# An antibody Fv against archaeal TATA-box-binding protein

The target was an archaeal TATA-box-binding protein, which recognizes promoter DNA. The site was largely acidic, comprising helical residues around Y30 and E87 and loops carrying E32 and D89 through K95.

Target sequence: MVEDDDIEIQNVVASATFNQRLPLDRIAIYLENTEYEPEQFPGLVYRLENPKAAALLFGSGKVVCTGTKSPEQAKEATHKIIDELREADVEIDTKPDVTVQNIVASSQLEGTLNQKQ

Starting Fv: VH: DVQLQESGPSLVKPSQTLSLTCSVTGDSVKNQRWSWIRKFPGNRLEYMGFVNSKGVTKYNPSLKSRISITRDTSKNQYYLDLNSVTTEDTATYYCANKRLTYWGQGTLVTVSA VL: DIVLTQSPATLSVTPGNSVSLSCRASQSRKSQLHWYQQKSHESPRLLIKYVDQLESGIPSRFSGSGSGTDFTLSINSVETEDFGMYFCQQIRNMLRTFGGGTKLEIK

Predicted starting complex, target first:
Amino acid sequence: MVEDDDIEIQNVVASATFNQRLPLDRIAIYLENTEYEPEQFPGLVYRLENPKAAALLFGSGKVVCTGTKSPEQAKEATHKIIDELREADVEIDTKPDVTVQNIVASSQLEGTLNQKQ
Amino acid sequence: DVQLQESGPSLVKPSQTLSLTCSVTGDSVKNQRWSWIRKFPGNRLEYMGFVNSKGVTKYNPSLKSRISITRDTSKNQYYLDLNSVTTEDTATYYCANKRLTYWGQGTLVTVSA
Amino acid sequence: DIVLTQSPATLSVTPGNSVSLSCRASQSRKSQLHWYQQKSHESPRLLIKYVDQLESGIPSRFSGSGSGTDFTLSINSVETEDFGMYFCQQIRNMLRTFGGGTKLEIK
């Protein structure tokens, strides 16, 4: 018997897109917990702990946040990343909507499935 | 919780170097951006500069090449050195965290002959 | 060079009345305007971040508004513990600039 309360969200992917370029080299210099190796990957990786998440920042203005356990945490993490960009003196021209792009979930079955025929 | 405490001399003679220490508890100096700010007589605040988790520094241009901010992560401390002081450097000096939400109590440094 | 001009320099108010403090920036910086309070013998305290976001633990009688180069800190029904200095602050090129301050004093 599968119950809806047995479903566990494993990962939520959310994105936001700014209508501006992001200065990844500058962000890498001034923002903590960043990794940026453009010759290997065009995005900048930013890790945060509360909520625990990883963000991918692209020069195009796209931000992808992964690793949270709920859509609410994903939105919270994305807003914190926006605040961190402001602390690195990146001007944000708009307040982009955060969009949940993907949810990965799992469930564990109990008992035996019955067929009646 | 983060706590910061300034320490150093309260009196410095003109032309000498003013040296202050900020001791940090509740957070690691290694992992954050840390700032120095001063308040002059007459209540004007001046942001002096910072050192960040990657050892990068940035200083207020008004201080030109007189300022140096360094850190010792093993002691969980960071430092202000201000060279060639004049009486115009008399101020209360504060250390503060990245977002300026935690400040030390401040230490008054008087520059006088 | 960024300059933050605060007015008035001194504001006298009777407790219970409301006040507005002005901060004018020489350059527009998107959502980079913050407000600090400093009472006598205390360190500065963050009140409002990013123009209009109230810092945790700050009473709701404080609010911020503004855009472009003109910003306002409002205190609704001033209380006796609100007297002291108020500073606006803006970030440019990773450095912070404070305004000259407004002294809020009892009338």
């Amino acid at each position: 018997m599968v119950e809806d309360d047995d479903i566990e969200i494993q990962n939520v992917v959310a994105s936001a897109t700014f209508n501006q370029r992001l200065p990844l080299d500058r962000i890498a210099i001034y923002l903590e917990n960043t990794e940026y190796e453009p010759e290997q990957f065009p995005g900048l990786v930013y890790r945060l702990e509360n909520p625990k998440a990883a963000a991918l920042l692209f020069g195009s203005g796209k931000v992808v946040c992964t690793g949270t356990k709920s859509p609410e945490q994903a939105k919270e993490a994305t807003h914190k990343i926006i605040d961190e960009l402001r602390e690195a003196d990146v001007e944000i021209d708009t307040k982009p909507d955060v969009t949940v792009q993907n949810i990965v979930a799992s469930s564990q079955l109990e008992g035996t499935l019955n067929q009646k025929q | 919780d983060v706590q910061l405490q300034e320490s150093g001399p309260s009196l410095v003679k003109p032309s000498q170097t003013l040296s202050l220490t900020c001791s940090v508890t509740g957070d690691s100096v290694k992992n954050q951006r840390w700032s120095w700010i001063r308040k002059f007589p007459g209540n004007r605040l001046e942001y002096m500069g910072f050192v960040n988790s990657k050892g990068v520094t940035k200083y207020n241009p008004s201080l030109k090449s007189r300022i140096s901010i360094t850190r010792d992560t093993s002691k969980n401390q960071y430092y202000l050195d201000l060279n060639s002081v004049t009486t115009e450097d008399t101020a209360t000096y504060y250390c503060a965290n990245k977002r300026l939400t935690y400040w030390g109590q401040g230490t008054l440094v008087t520059v006088s002959a | 060079d960024i300059v933050l001009t605060q007015s008035p320099a001194t504001l006298s108010v009777t407790p219970g009345n409301s006040v507005s403090l002005s901060c004018r920036a020489s350059q527009s910086r998107k959502s980079q305007l913050h407000w600090y309070q400093q009472k006598s013998h205390e360190s500065p305290r963050l009140l409002i971040k990013y123009v209009d976001q109230l810092e945790s633990g700050i009473p709701s009688r404080f609010s911020g508004s503004g855009s472009g180069t003109d910003f306002t800190l409002s205190i609704n029904s001033v209380e006796t513990e609100d007297f002291g200095m108020y500073f606006c602050q803006q970030i440019r090129n990773m450095l912070r600039t404070f305004g000259g301050g407004t002294k809020l004093e009892i009338k």

Binder residues carry H: or L: for the heavy or light chain, and target residues have no prefix. Numbering is sequential along each chain, rather than an antibody scheme. All structures and outcomes were computed, not measured.

## Around Y30 and E87

The first candidate combined H:R33G and H:R99H. H:R33 had hydrogen-bonded to the backbones of Y30 and E87, and H:R99 had formed salt bridges with E84 and E87. The pair was predicted to strongly disfavor binding. Glycine kept only a backbone bond to E32, and histidine hydrogen-bonded to E84 without bridging either glutamate. Both losses plausibly mattered.

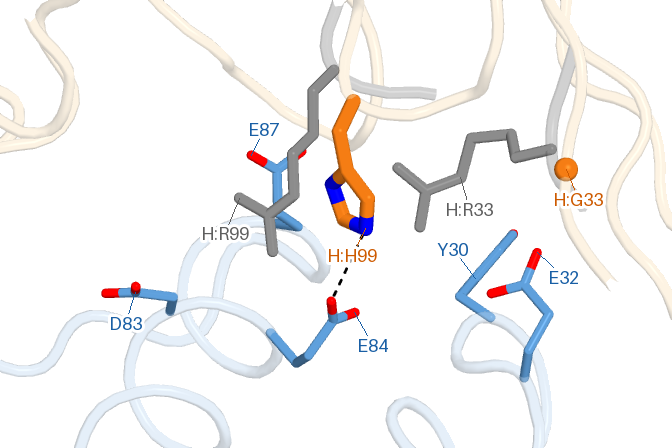
H:R33G and H:R99H near Y30, E32, E84 and E87, with old side chains gray, new ones orange and target residues blue. Only one of the repeated predictions is pictured each time, with dashes for its possible hydrogen bonds; the text counts only contacts that most of the models share.

H:R33H changed that backbone-binding arginine alone. Computationally, it bound less favorably than the working design, still the starting Fv. Histidine packed on Y30 but lost the bonds to the Y30 and E87 backbones, probably for lack of reach.

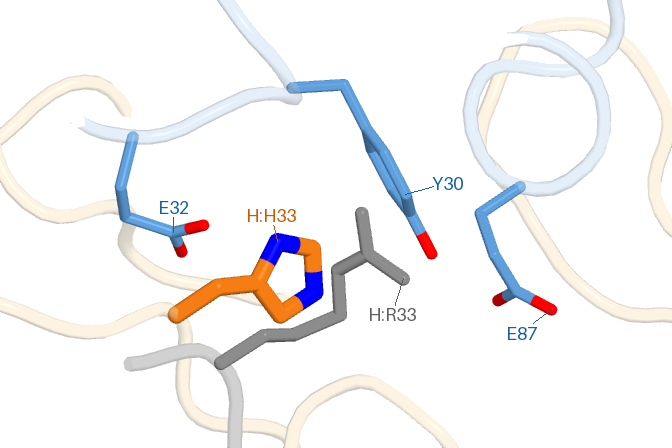
H:R33H near Y30, E32 and E87.

H:F50G and L:Y50S replaced two aromatics: H:F50 had rested on Y30, while L:Y50 had packed on R86 and hydrogen-bonded to E87 and the D83 backbone. This binder was expected to bind far less avidly. No reliable pose emerged, suggesting that at least one ring helped seat the antibody.

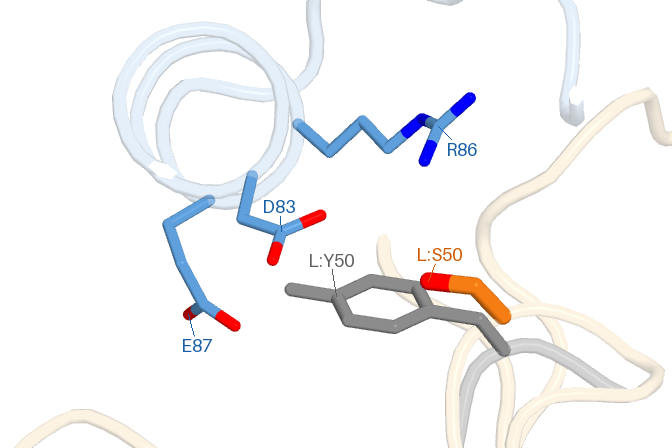
L:Y50S near D83, R86 and E87.

Next came H:Q32N, at a residue grazing E32, and L:M94L, where methionine packed on Y30, A88 and D89. The modelled grip loosened. Asparagine still only grazed E32; leucine kept the packing partners but lost a backbone bond to D89, perhaps because its branched shape fitted less well.

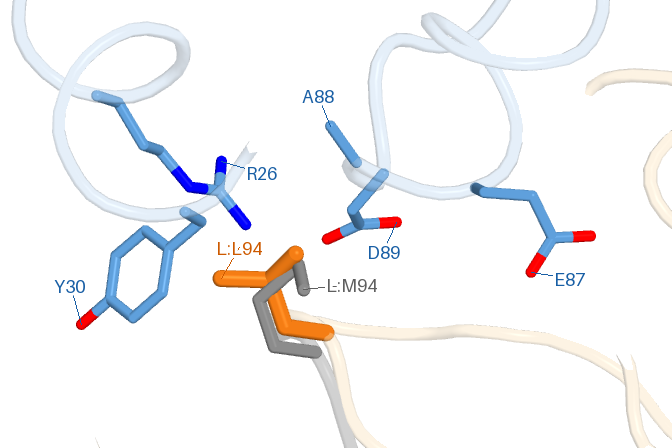
L:M94L near Y30, A88 and D89.

H:R33G with H:F50E altered both the arginine bonded to Y30's backbone and the phenylalanine against it. Predicted recognition was far poorer. The complex could not be modelled confidently; losing both contacts while adding negative charge near an acidic surface was a likely cause.

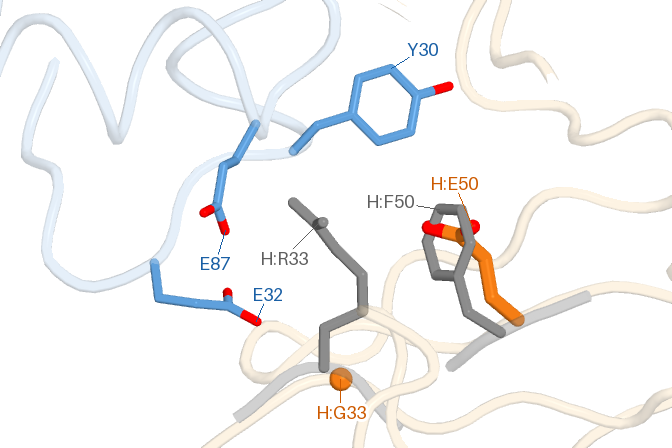
H:R33G and H:F50E near Y30, E32 and E87.

H:R99V alone replaced the arginine bridging E84 and E87. It rendered the modelled binder less sticky. Valine still packed on E87 but formed no salt bridges, suggesting that packing could not substitute for charge.

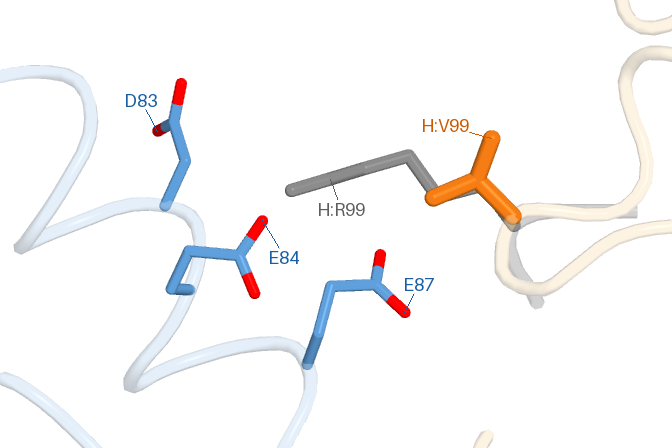
H:R99V near E84 and E87.

## CDR-L3 and the neighboring loops

L:I91M changed a residue lying against D89. The mutation was predicted to favor binding, and this became the working design. Methionine reached E87 as well as D89, and its longer, flexible chain apparently outweighed the contacts L:R29 lost with D89 and E91.

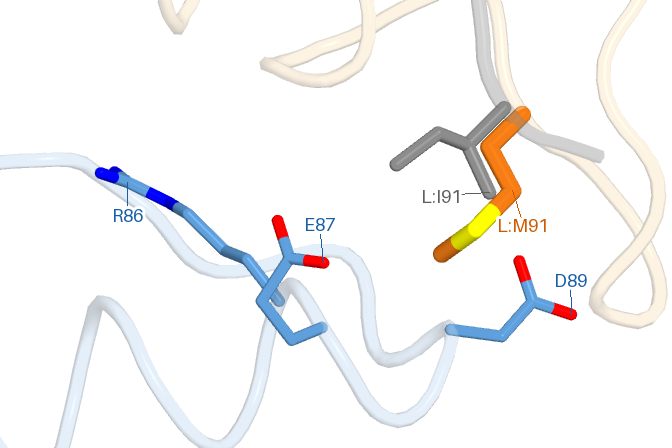
L:I91M near R86, E87 and D89.

H:R33S was paired with L:N93L. H:R33 now held E87 by a salt bridge and a hydrogen bond, while L:N93 bonded to D89 through its backbone. Computationally, the pair bound less favorably than the working design. Leucine preserved that bond, but serine lost E87 and H:K98 lost its E84 bridge, making the missing arginine the likelier cause.

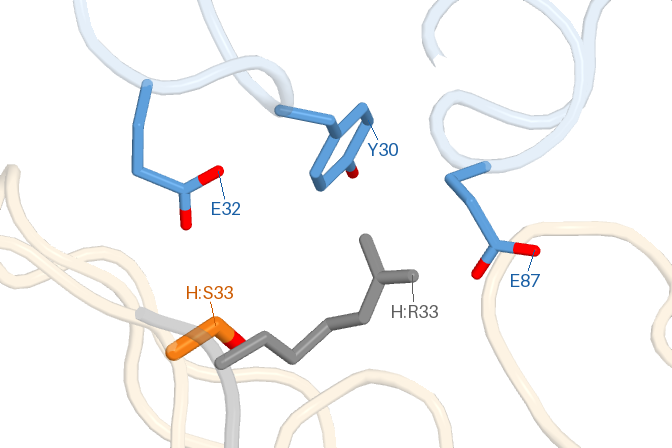
H:R33S near Y30, E32 and E87.

H:S53Y and H:K98N replaced a serine skimming E32 and a lysine bridging E32 and E84. This binder was expected to bind much less avidly. Tyrosine gained bonds to the A28, L31 and E32 backbones, but H:K54 lost its bonds to L31 and T34, and asparagine scarcely reached E87. The new contacts apparently could not repay those losses.

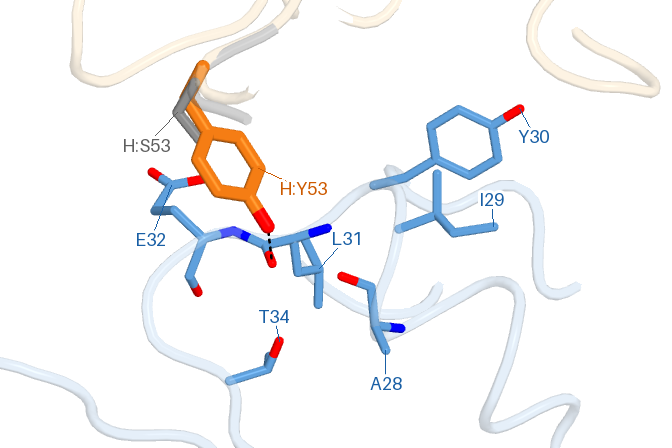
H:S53Y near A28, L31, E32 and T34.

H:K98Q changed the same lysine, alongside L:S31E, where serine had hydrogen-bonded to R86 and E91. The predicted grip loosened. Glutamate bridged to R86, but glutamine only brushed E32, E84 and E87. Losing the lysine's charge again offered an explanation, though placing an acid beside E91 may also have hurt.

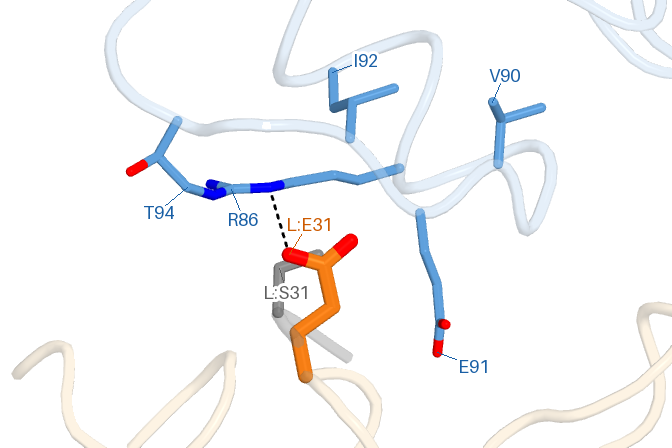
L:S31E near R86, E91 and I92.

L:R92H and L:M94F altered an arginine that hardly met D89 and the methionine on Y30, A88 and D89. Predicted recognition improved, and both were carried forward. Histidine hydrogen-bonded to E91, phenylalanine kept methionine's partners, and L:K30 and L:S31 gained contacts with I92. A closer fit along this loop seemed likely, though neither mutation could be credited alone.

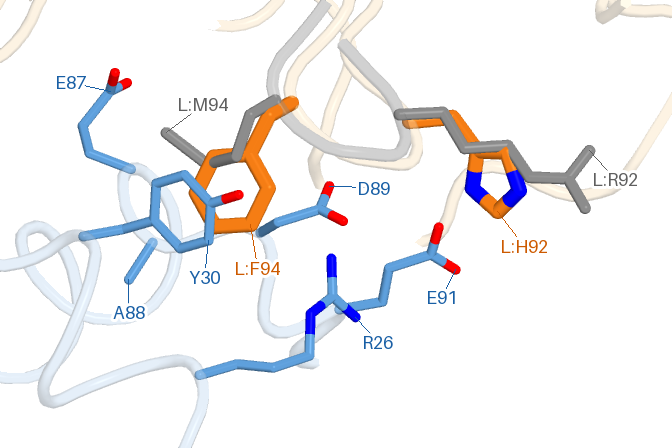
L:R92H and L:M94F near Y30, A88, D89 and E91.

L:H92R and L:F94L then replaced the histidine bonded to E91 and the ring on Y30, A88 and D89. They rendered the modelled binder less sticky. Arginine lost the E91 bond, while leucine kept the same packing partners. This echoed the earlier leucine result, but the mutations again could not be separated.

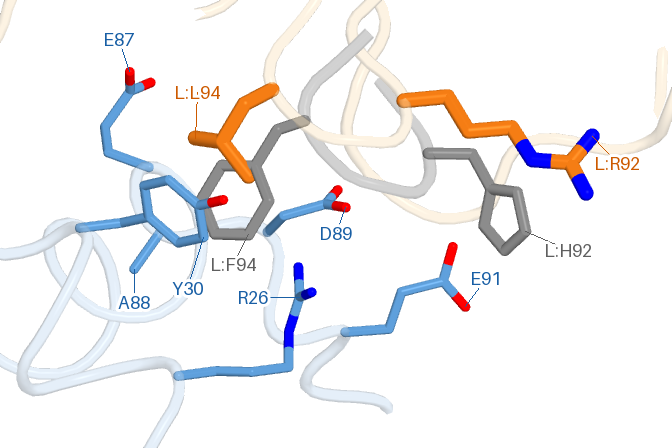
L:H92R and L:F94L near Y30, A88, D89 and E91.

## Across the site, from T34 to K95

H:K54E and L:D52E changed a lysine bonded to T34 and the A28 and L31 backbones, and an aspartate bridging K95. Their predicted influence was roughly neutral, so the working design stayed. H:E54 merely grazed I29, whereas L:E52 kept the bridge and added packing on T94 and K95. The effects may have cancelled, or both may have been small.

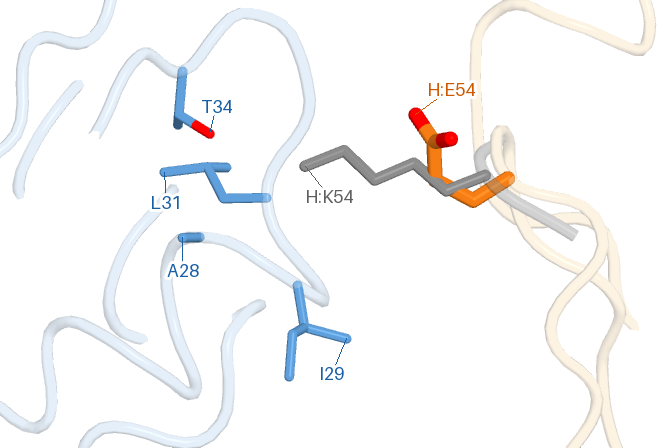
H:K54E near A28, I29, L31 and T34.

H:R99P and L:K30Q replaced the arginine bridging E84 and a lysine packed on E91 and I92. Computationally, this candidate bound far less favorably. Proline lost the bridge, glutamine contacted E91 and D93, and L:S31 lost its bonds to R86 and I92. Lost charge probably contributed, possibly compounded by proline constraining CDR-H3.

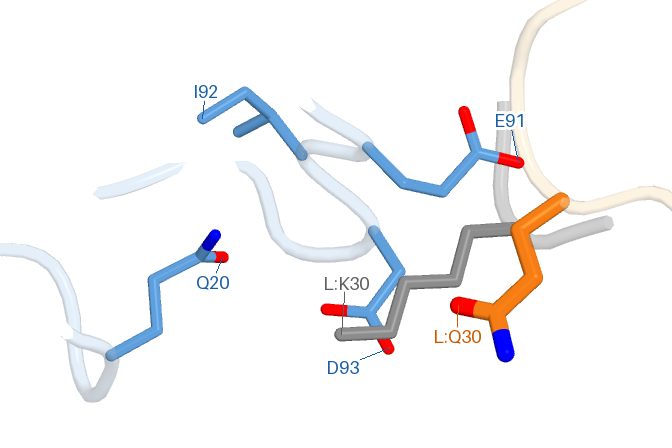
L:K30Q near E91, I92 and D93.

H:R33P and L:S31L removed the arginine holding E87 and the serine bonded to R86 and the I92 backbone. The binder was expected to bind far less avidly. Proline made no lasting contact, and leucine packed on D93 instead. Neither side chain could hydrogen-bond, which likely weakened both anchor points.

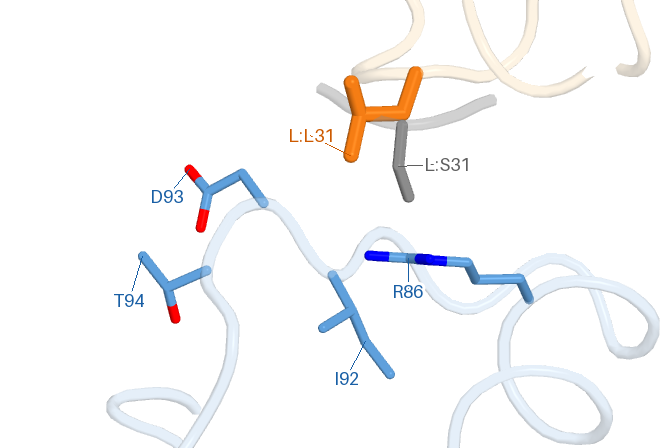
L:S31L near R86, I92, D93 and T94.

L:R29K and L:Q53R changed an arginine bridging E91 and a glutamine on the fringe of D83 and R86. The modelled grip tightened, and both were kept. Lysine preserved the E91 bridge, and the new arginine bridged to D83 despite lying near the like-charged R86. L:Q32 gained a bond to E87, while H:R33 lost its salt bridge there. The D83 pairing was a plausible, but not isolated, source of the gain.

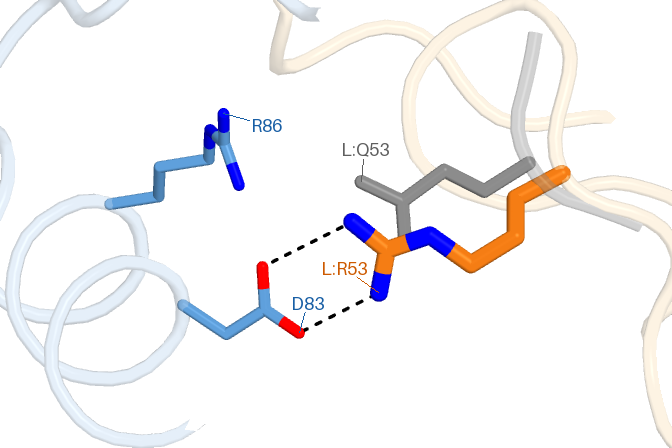
L:Q53R near D83 and R86.

## What the target wants from a binder

That last candidate was the best overall, predicted to bind far better than the start, with a confidently modelled interface. It carried L:R29K, L:Q53R, L:I91M, L:R92H and L:M94F.

Final Fv: VH: DVQLQESGPSLVKPSQTLSLTCSVTGDSVKNQRWSWIRKFPGNRLEYMGFVNSKGVTKYNPSLKSRISITRDTSKNQYYLDLNSVTTEDTATYYCANKRLTYWGQGTLVTVSA VL: DIVLTQSPATLSVTPGNSVSLSCRASQSKKSQLHWYQQKSHESPRLLIKYVDRLESGIPSRFSGSGSGTDFTLSINSVETEDFGMYFCQQMHNFLRTFGGGTKLEIK

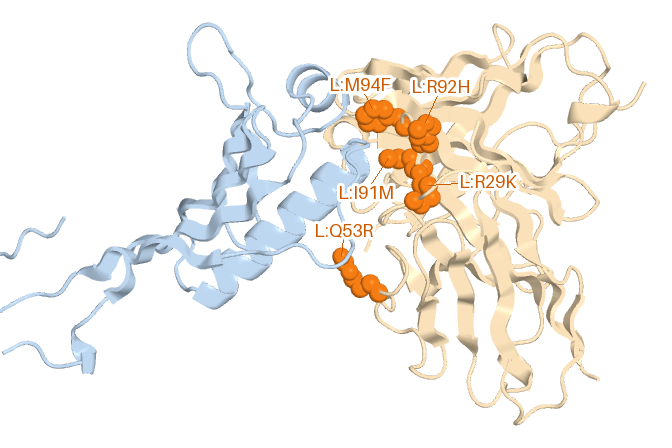
The final complex, with the target pale blue, the binder pale orange and the changed side chains as orange spheres.

The predictions favored long, positive side chains facing the acidic center. The clearest cases were arginine at H:33, reaching the Y30 and E87 backbones, and at H:99, pairing with E84. Paired mutations also supported lysine at H:98, between E32 and E84, and arginine at L:53, opposite D83. L:R96 bridged E87 but was never varied.

For packing, they favored methionine at L:91 against E87 and D89. Less directly, they supported aromatics at H:50 on Y30, at L:50 on R86, and at L:94 on Y30, A88 and D89. L:F94 arrived with L:H92, whose E91 bond was absent from the final model. A small, polar serine suited L:31, beside R86 and I92.

The predictions argued against shortening or neutralizing the central basic residues, stripping both H:F50 and L:Y50 of their rings, or, more tentatively, placing leucine at L:94. Positive charge was not required everywhere: H:54 tolerated glutamate when paired with L:D52E, and K95 offered a partner for an acid at L:52.